Fitting a nanobody to an actinomycete carrier domain

A protein surface that sets hydrophobic side chains beside carboxylates poses a chemical problem. A binder must cover the nonpolar groups while leaving the charged ones either hydrated or paired. The target here, a carrier domain-containing protein from Actinomycetes, presents such a surface, mostly on helices. All structures and binding outcomes below come from computation, not measurement.

Target sequence: METPDVRAVVTGTTAEVLGVDQADLHGAAALTDLPTFSSFRIVEIVERVEEELDTEVEASELTPDNLSRLDTLIALFERTLNADGVPG

Starting nanobody sequence: ELQLVESGGGLVQAGGSLTVSCAASGFTLSDYNMGWSRQAPGKERELVAGILLYLGTIYADTVKGRFTISRDNAKNTLYLQMNSLKPEDTAMYYCARSNRLFRPTRGTKTYWGQGTQVTVSG

Predicted starting complex, target first:
């Protein structure tokens, strides 16, 4: 019944896929600034987070603006879960 | 009624080229994120290439520069042109629709074809 910790899931998955420490994520202005970033890897991150949170991001929301920074990625999943009717 | 049918696989020598195709029916390809995944013996299925509505085309690092994903909307068909083939490209190649391009899930939003075998010798 607990609401998923979206920030923790997104942050942890992003660090794992990009092969960086979470401190490096928080220090970067954008994910696109990290040397291991690619469009391929951001899609992998999205799909892993979707599976962990049991949700699916609308294809129309998978845009460069929504995927370029950690905070916009977290916000994307927060509003995706709200649209699924999950309390929050 | 919804179907994805892969074809065009075969045996090819290292350094050669091959194009695989995926004919879709029951939906319009250009309305969805589409991709090609592959599975080699003893390995997990992996995304090879995608053609996405708002992110354009994406490629795995192992195939970038050698493979090209495309589609023909009039024929409702997705393609993967594979050049400079290597023995490690040997796999069953699957066409996929959905946001679950990297790994098949039990979810209702990912559809996969039966696959077409590509074997690279030499």
């Amino acid at each position: 019944m607990e609401t998923p910790d979206v920030r923790a899931v997104v942050t942890g998955t992003t660090a794992e896929v990009l092969g960086v420490d979470q401190a490096d994520l928080h220090g970067a202005a954008a994910l696109t600034d990290l040397p291991t970033f690619s469009s391929f890897r951001i899609v992998e991150i999205v799909e892993r987070v979707e599976e962990e949170l049991d949700t699916e991001v609308e294809a129309s929301e998978l845009t460069p603006d929504n995927l370029s920074r950690l905070d916009t990625l977290i916000a994307l999943f927060e509003r995706t879960l709200n649209a699924d009717g999950v309390p929050g | 009624e919804l179907q994805l049918v892969e074809s065009g696989g075969g045996l090819v020598q290292a350094g050669g080229s091959l194009t695989v195709s995926c004919a879709a029916s029951g939906f319009t390809l250009s309305d969805y994120n589409m991709g090609w995944s592959r599975q080699a013996p003893g390995k997990e299925r992996e995304l090879v290439a995608g053609i996405l509505l708002y992110l354009g085309t994406i490629y795995a690092d192992t195939v970038k520069g050698r493979f090209t994903i495309s589609r023909d909307n009039a024929k409702n068909t997705l393609y993967l042109q594979m050049n400079s083939l290597k023995p490690e490209d040997t796999a069953m190649y699957y066409c996929a629709r959905s946001n679950r391009l990297f790994r098949p899930t039990r979810g209702t939003k990912t559809y996969w074809g039966q696959g077409t075998q590509v074997t690279v010798s030499g």

Residues are numbered sequentially along each chain, not by an antibody scheme. In the starting model, binder Leu47, Ile58, Ala60 and Phe102 gather around target Phe40. Tyr54 and Leu55 of the binder's CDR2 loop lie along the target stretch from Ala59 to Leu67, while CDR3 faces target Glu44, Glu47, Glu50, Glu51 and Glu56. Each mutant is made from, and compared with, the best design so far, called the baseline.

1. F102K replaces a CDR3 phenylalanine that rests against target Phe40, Val43, Glu44 and Glu47 and makes a backbone hydrogen bond to Glu47. Should this replacement be made, recognition of the target is predicted to continue essentially unaltered. Lys102 keeps the backbone bond and all the packing except that on Glu47, and it adds a salt bridge to Glu44. Its methylene groups and charge plausibly compensate for the missing ring. Phe102 stays.

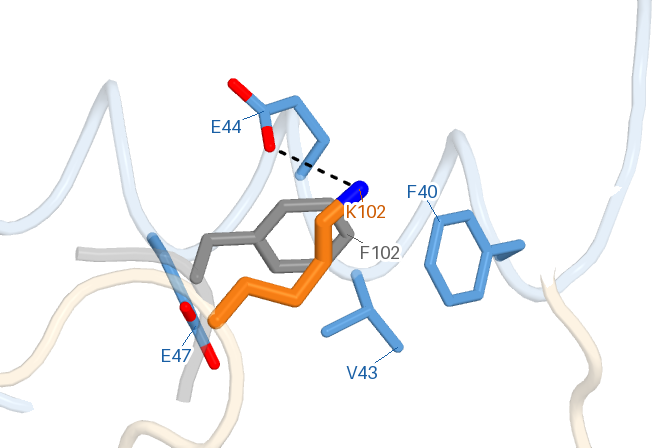
F102K beside target Phe40, Val43, Glu44 and Glu47, with the old side chain gray, the new one orange and the target's residues blue. These views use one predicted model apiece and draw its polar contacts as dashes; the text goes by what most predictions agree on, which may be fewer bonds.

2. N33L+Y54T alters Asn33 in CDR1, which grazes target Ala59 and Leu62, and Tyr54 in CDR2, which lies against target Ala59, Ser60 and Thr63. The computed verdict on this mutant is detrimental. It cannot be placed reliably on the target, so its contacts are unknown. Threonine may be too short to cover the same surface, but the effects of the two replacements cannot be separated, and both are dropped.

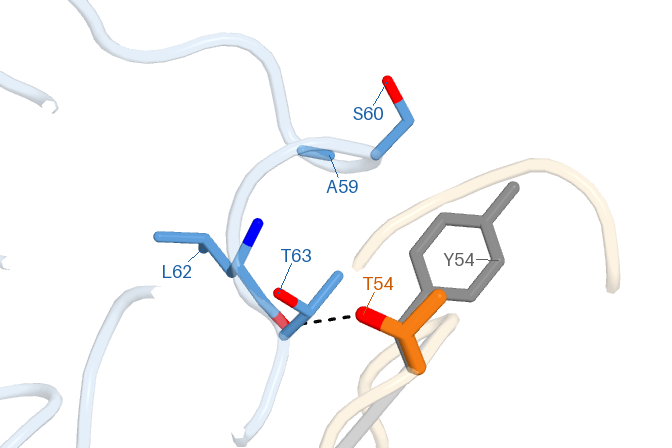
Y54T beside target Ala59, Ser60, Leu62 and Thr63.

3. N99L puts a hydrocarbon side chain in place of a CDR3 amide that touches target Glu56. Versus the baseline, the mutant is predicted to be about as good a binder. Leu99 contacts target Val43 instead, and binder Arg103 no longer sits near the like charge of target Arg48. One contact seems to have been traded for another of similar worth, and the baseline stands.

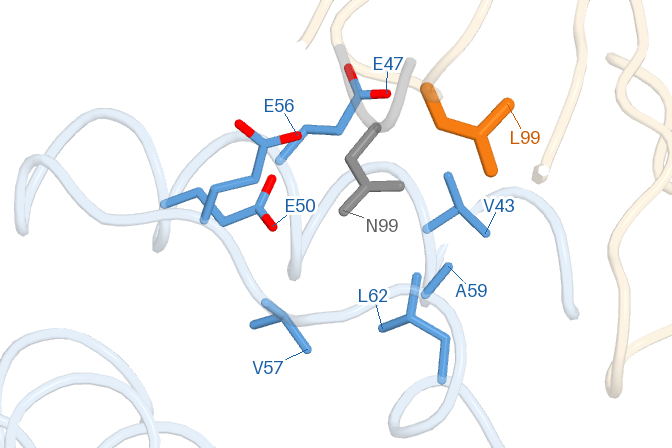
N99L among target residues including Val43, Glu47, Glu56 and Leu62.

4. G107S adds a small polar side chain at a CDR3 position with no persistent target contact. This replacement strengthens predicted binding. Ser107 has no lasting contact either, but binder Leu52 now meets target Val43, while binder Arg103 loses its salt bridge to target Glu51. These shifts do not clearly explain the gain, although serine may restrict a loop that glycine leaves flexible. G107S enters the baseline.

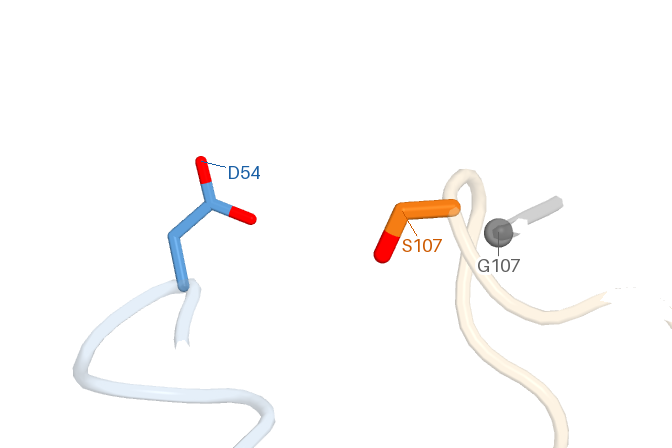
G107S shown with target Asp54.

5. N99D places a negative charge where binder Asn99 now touches and hydrogen-bonds to target Glu56. It leaves the nanobody, by prediction, a comparable binder. Asp99 lies close to the like charge of Glu56, but binder Arg103 regains its salt bridge to target Glu51, which may offset the repulsion. Asn99 is retained.

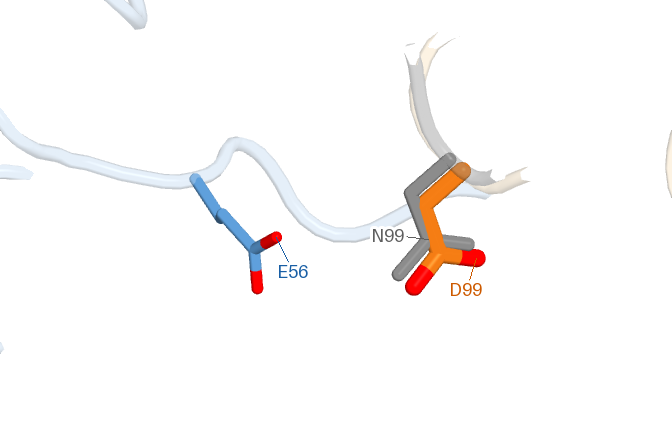
N99D beside target Glu56.

6. R103D reverses the charge of a CDR3 arginine lying near target Arg48. With this replacement, recognition is expected to remain much the same. Asp103 only brushes target Glu47, and binder Lys109 forms a salt bridge with target Glu56. Relief from one repulsion may be balanced by the cost of bringing a carboxylate toward an acidic surface. Arg103 stays.

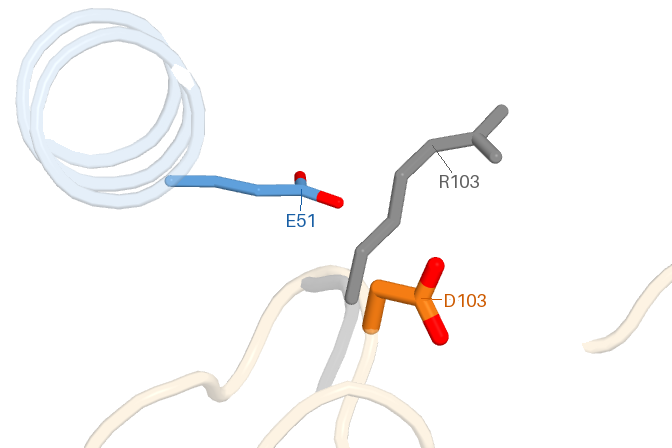
R103D shown with target Glu51.

7. Y54M exchanges the CDR2 ring resting on target Ala59 and Ser60 for a flexible thioether. The predicted verdict is inconsequential. Met54 settles against target Ser60, Leu62 and Thr63, suggesting that a sizeable side chain can serve here without being aromatic. The baseline is unchanged.

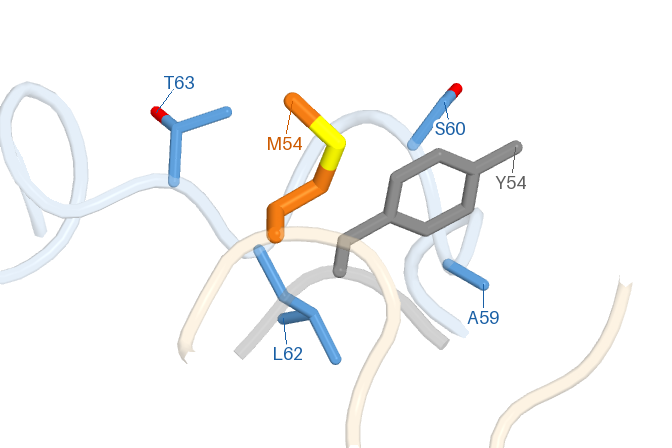
Y54M beside target Ala59, Ser60, Leu62 and Thr63.

8. P104S+S107G removes a CDR3 proline and restores the original glycine, at two positions that lack steady contact with the target. Against the baseline, this mutant is modelled as the weaker binder. Ser104 grazes target Glu47, and binder Leu52 loses its packing against target Val43. Both replacements could loosen the loop, although the share due to P104S is unknown. Neither is kept.

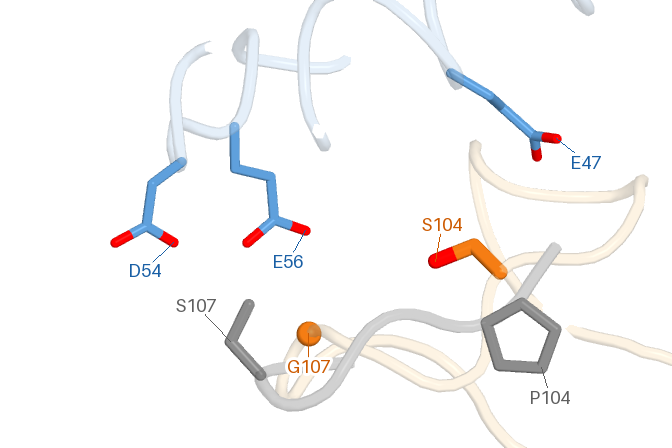
P104S+S107G shown with target Glu47, Asp54 and Glu56.

9. I58K introduces a charge where a CDR2 isoleucine nestles against target Ser39, Phe40 and Val43. This replacement greatly weakens predicted binding, and no dependable model of the complex emerges. The likely reason is that a compact, branched hydrocarbon fits this largely nonpolar patch, whereas lysine has a different shape and is costly to strip of water. Ile58 remains.

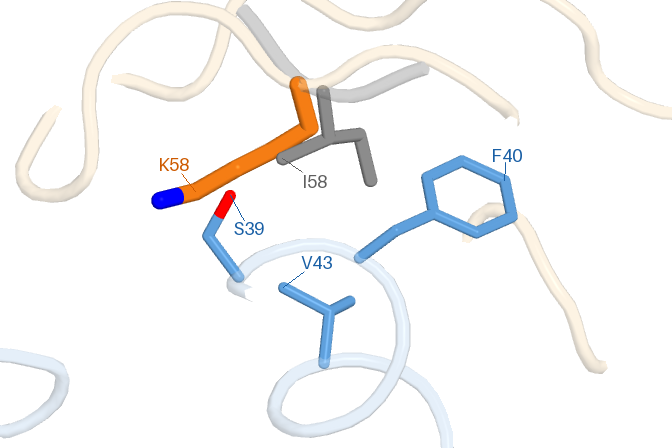
I58K beside target Ser39, Phe40 and Val43.

10. Y54F removes only the hydroxyl from the binder ring that touches target Ala59 and Ser60. It leaves predicted binding about equally strong. Phe54 keeps both contacts, so the hydroxyl appears dispensable. Elsewhere, binder Arg103 comes to lie against target Glu51, and binder Leu52 eases away from target Val43. Tyr54 stays.

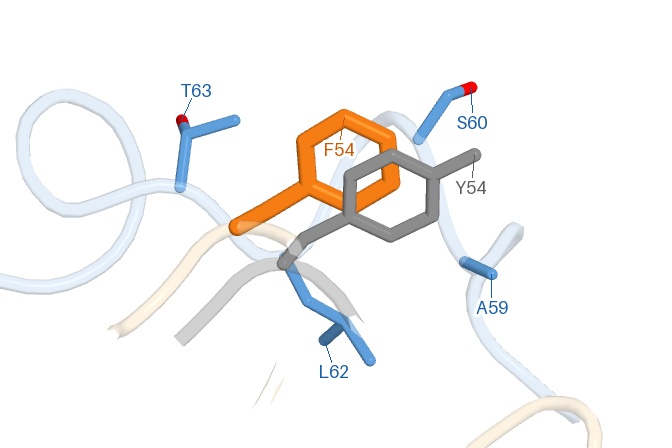
Y54F beside target Ala59, Ser60, Leu62 and Thr63.

11. F102R puts arginine in place of the CDR3 ring that contacts target Phe40, Val43, Glu44 and Glu47. Should it be made, recognition is predicted to deteriorate sharply. The mutant's position on the target is too uncertain to assign contacts. Positive charge alone cannot be the cause, since lysine is tolerated here. Perhaps the broad guanidinium group cannot be accommodated as lysine's slender chain can. The replacement is discarded.

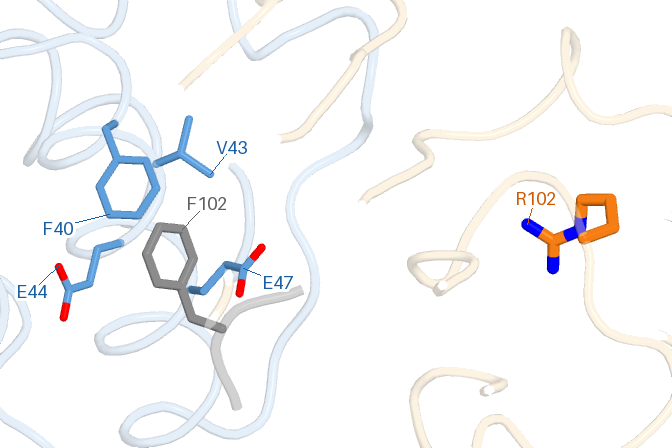
F102R, overlaid on the baseline's pose, with target Phe40, Val43, Glu44 and Glu47.

12. I58Y installs an aromatic ring where the binder's isoleucine meets target Ser39, Phe40 and Val43. The computed verdict is strongly detrimental, with no trustworthy bound arrangement. Taken with I58K, this suggests a snug site that rejects longer side chains with polar ends, whether charged or not. Ile58 is again retained.

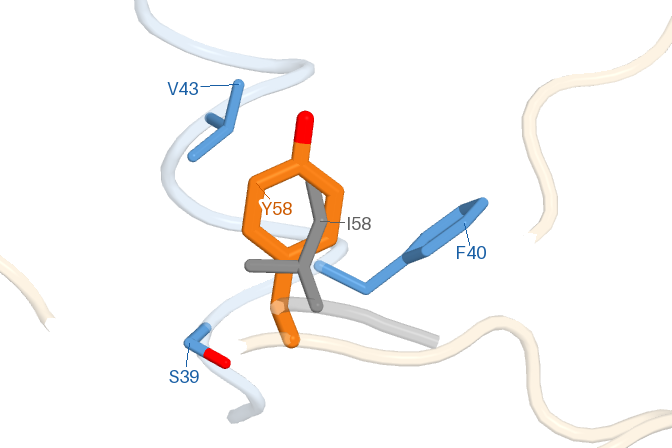
I58Y beside target Ser39, Phe40 and Val43.

13. F102Y adds a hydroxyl to the binder ring lying against target Phe40, Val43, Glu44 and Glu47. Versus the baseline, the mutant is predicted to be the stronger binder. Tyr102 hydrogen-bonds to Glu44 while keeping the backbone bond to Glu47 and the packing on Phe40, Glu44 and Glu47. Both it and binder Leu52 give up packing on Val43, but binder Arg103 gains a backbone hydrogen bond to Glu47 and a salt bridge to target Glu51. Tyrosine probably suits this boundary by offering a ring to the nonpolar side and a donor to the carboxylate. F102Y joins G107S in the baseline.

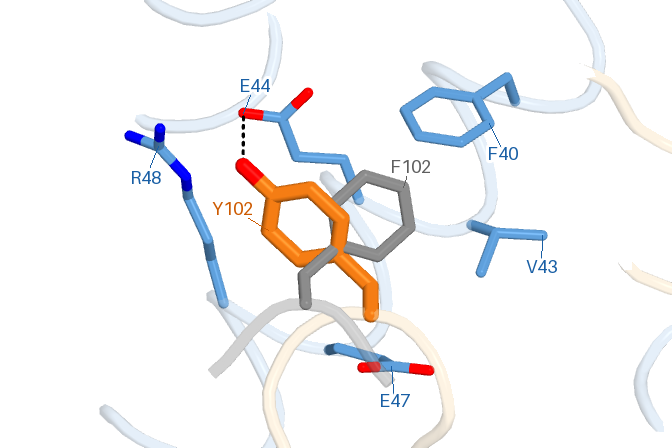
F102Y beside target Phe40, Val43, Glu44, Glu47 and Arg48.

14. L52I+R106G alters Leu52 in CDR2, which now only skims target Val43, and Arg106 in CDR3, which has no regular partner on the target. Together these replacements strengthen modelled binding. Ile52 lightly touches target Val43 and Leu62, and Gly106 makes no lasting contact. So small a change in contacts does not account for the gain, and neither replacement can be credited alone. Both are carried forward.

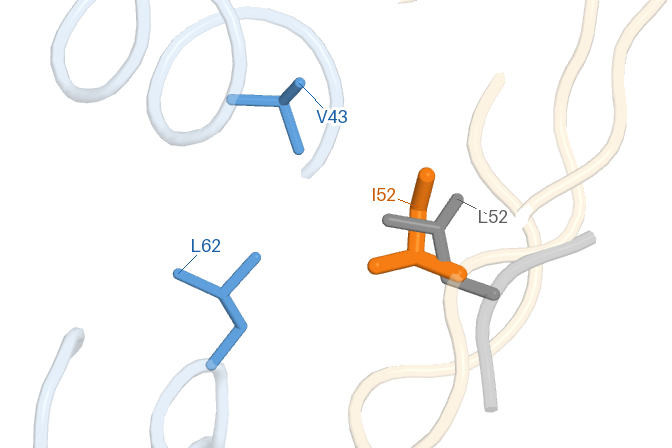
L52I beside target Val43 and Leu62.

15. R100K shortens a CDR3 cation that lies against target Glu47, forms a salt bridge with target Glu50 and hydrogen-bonds to the backbone of target Thr55. It leaves the nanobody, by prediction, a weaker binder. Lys100 keeps the packing and the salt bridge but loses the bond to Thr55, and binder Arg103 loses its bridge to target Glu51. Arginine's branched head can probably engage two partners that lysine cannot span. Arg100 stays.

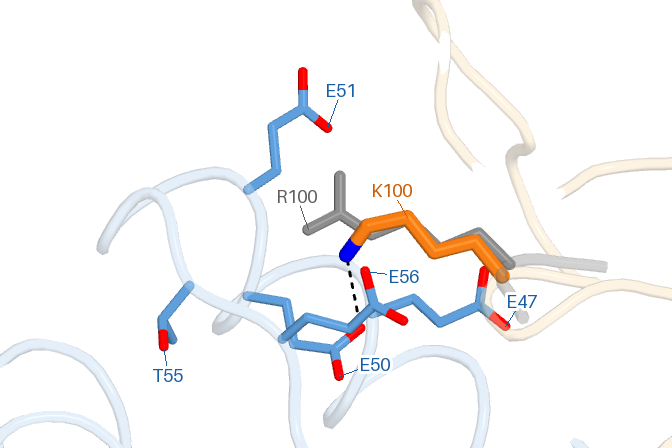
R100K beside target Glu47, Glu50, Glu51, Thr55 and Glu56.

16. Y102F removes the hydroxyl that links binder Tyr102 to target Glu44, from a ring that also touches target Phe40 and Glu47. Should this reversion be made, recognition is expected to deteriorate. Phe102 and binder Ile52 both gain packing against target Val43, but the hydrogen bond to Glu44 disappears, as does the backbone bond from binder Arg103 to Glu47. The polar bonds appear to outweigh the added packing, in agreement with mutant 13. Tyr102 is kept.

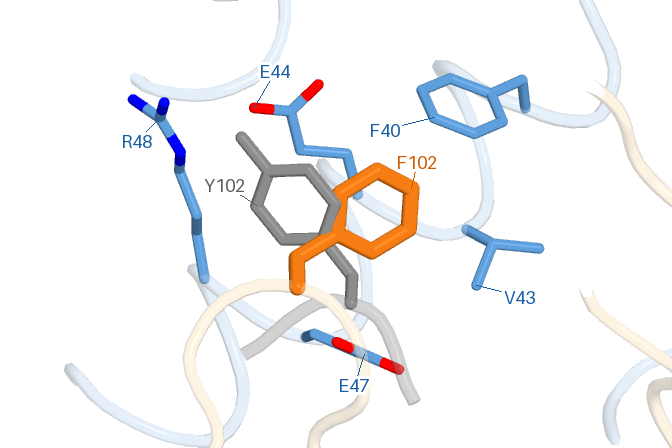
Y102F beside target Phe40, Val43, Glu44, Glu47 and Arg48.

The best design is therefore mutant 14, which carries L52I+F102Y+R106G+G107S. It is predicted to bind far better than the starting nanobody, although its interface is modelled with only moderate confidence.

Final sequence: ELQLVESGGGLVQAGGSLTVSCAASGFTLSDYNMGWSRQAPGKERELVAGIILYLGTIYADTVKGRFTISRDNAKNTLYLQMNSLKPEDTAMYYCARSNRLYRPTGSTKTYWGQGTQVTVSG

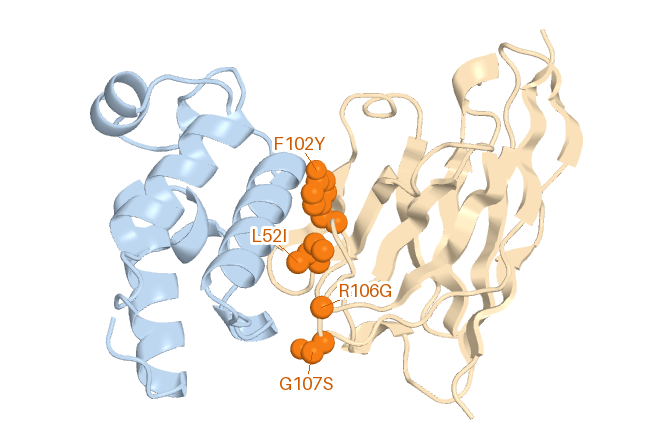
The whole final complex, with the target pale blue, the binder pale orange and the side chains that differ from the start as orange spheres.

For this target, the predictions favor a closely fitted nonpolar center bordered by well-placed hydrogen bond donors. Binder Leu47, Ile58 and Ala60 cover target Phe40, with a compact, branched hydrocarbon preferred at position 58. At the acidic border, binder position 102 does best with tyrosine, which reaches both target Phe40 and Glu44, and position 100 with arginine, which links target Glu50 and the Thr55 backbone. The binder backbone from Leu101 to Arg103 supplies hydrogen bonds to target Glu47. Binder Leu55 against target Pro64 and Leu67, and a salt bridge from binder Asp61 to target Arg41, round out the interface, though neither is tested by replacement.

The predictions also favor binder Ser107 and the pairing of Ile52 with Gly106, despite their sparse contacts. Binder positions 54, 99 and 103 tolerate the single replacements tried, and adding positive charge is no sure route to this acidic surface. The binder changes to avoid are lysine or tyrosine at 58, lysine at 100, arginine or loss of the hydroxyl at 102, and the combinations N33L+Y54T and P104S+S107G.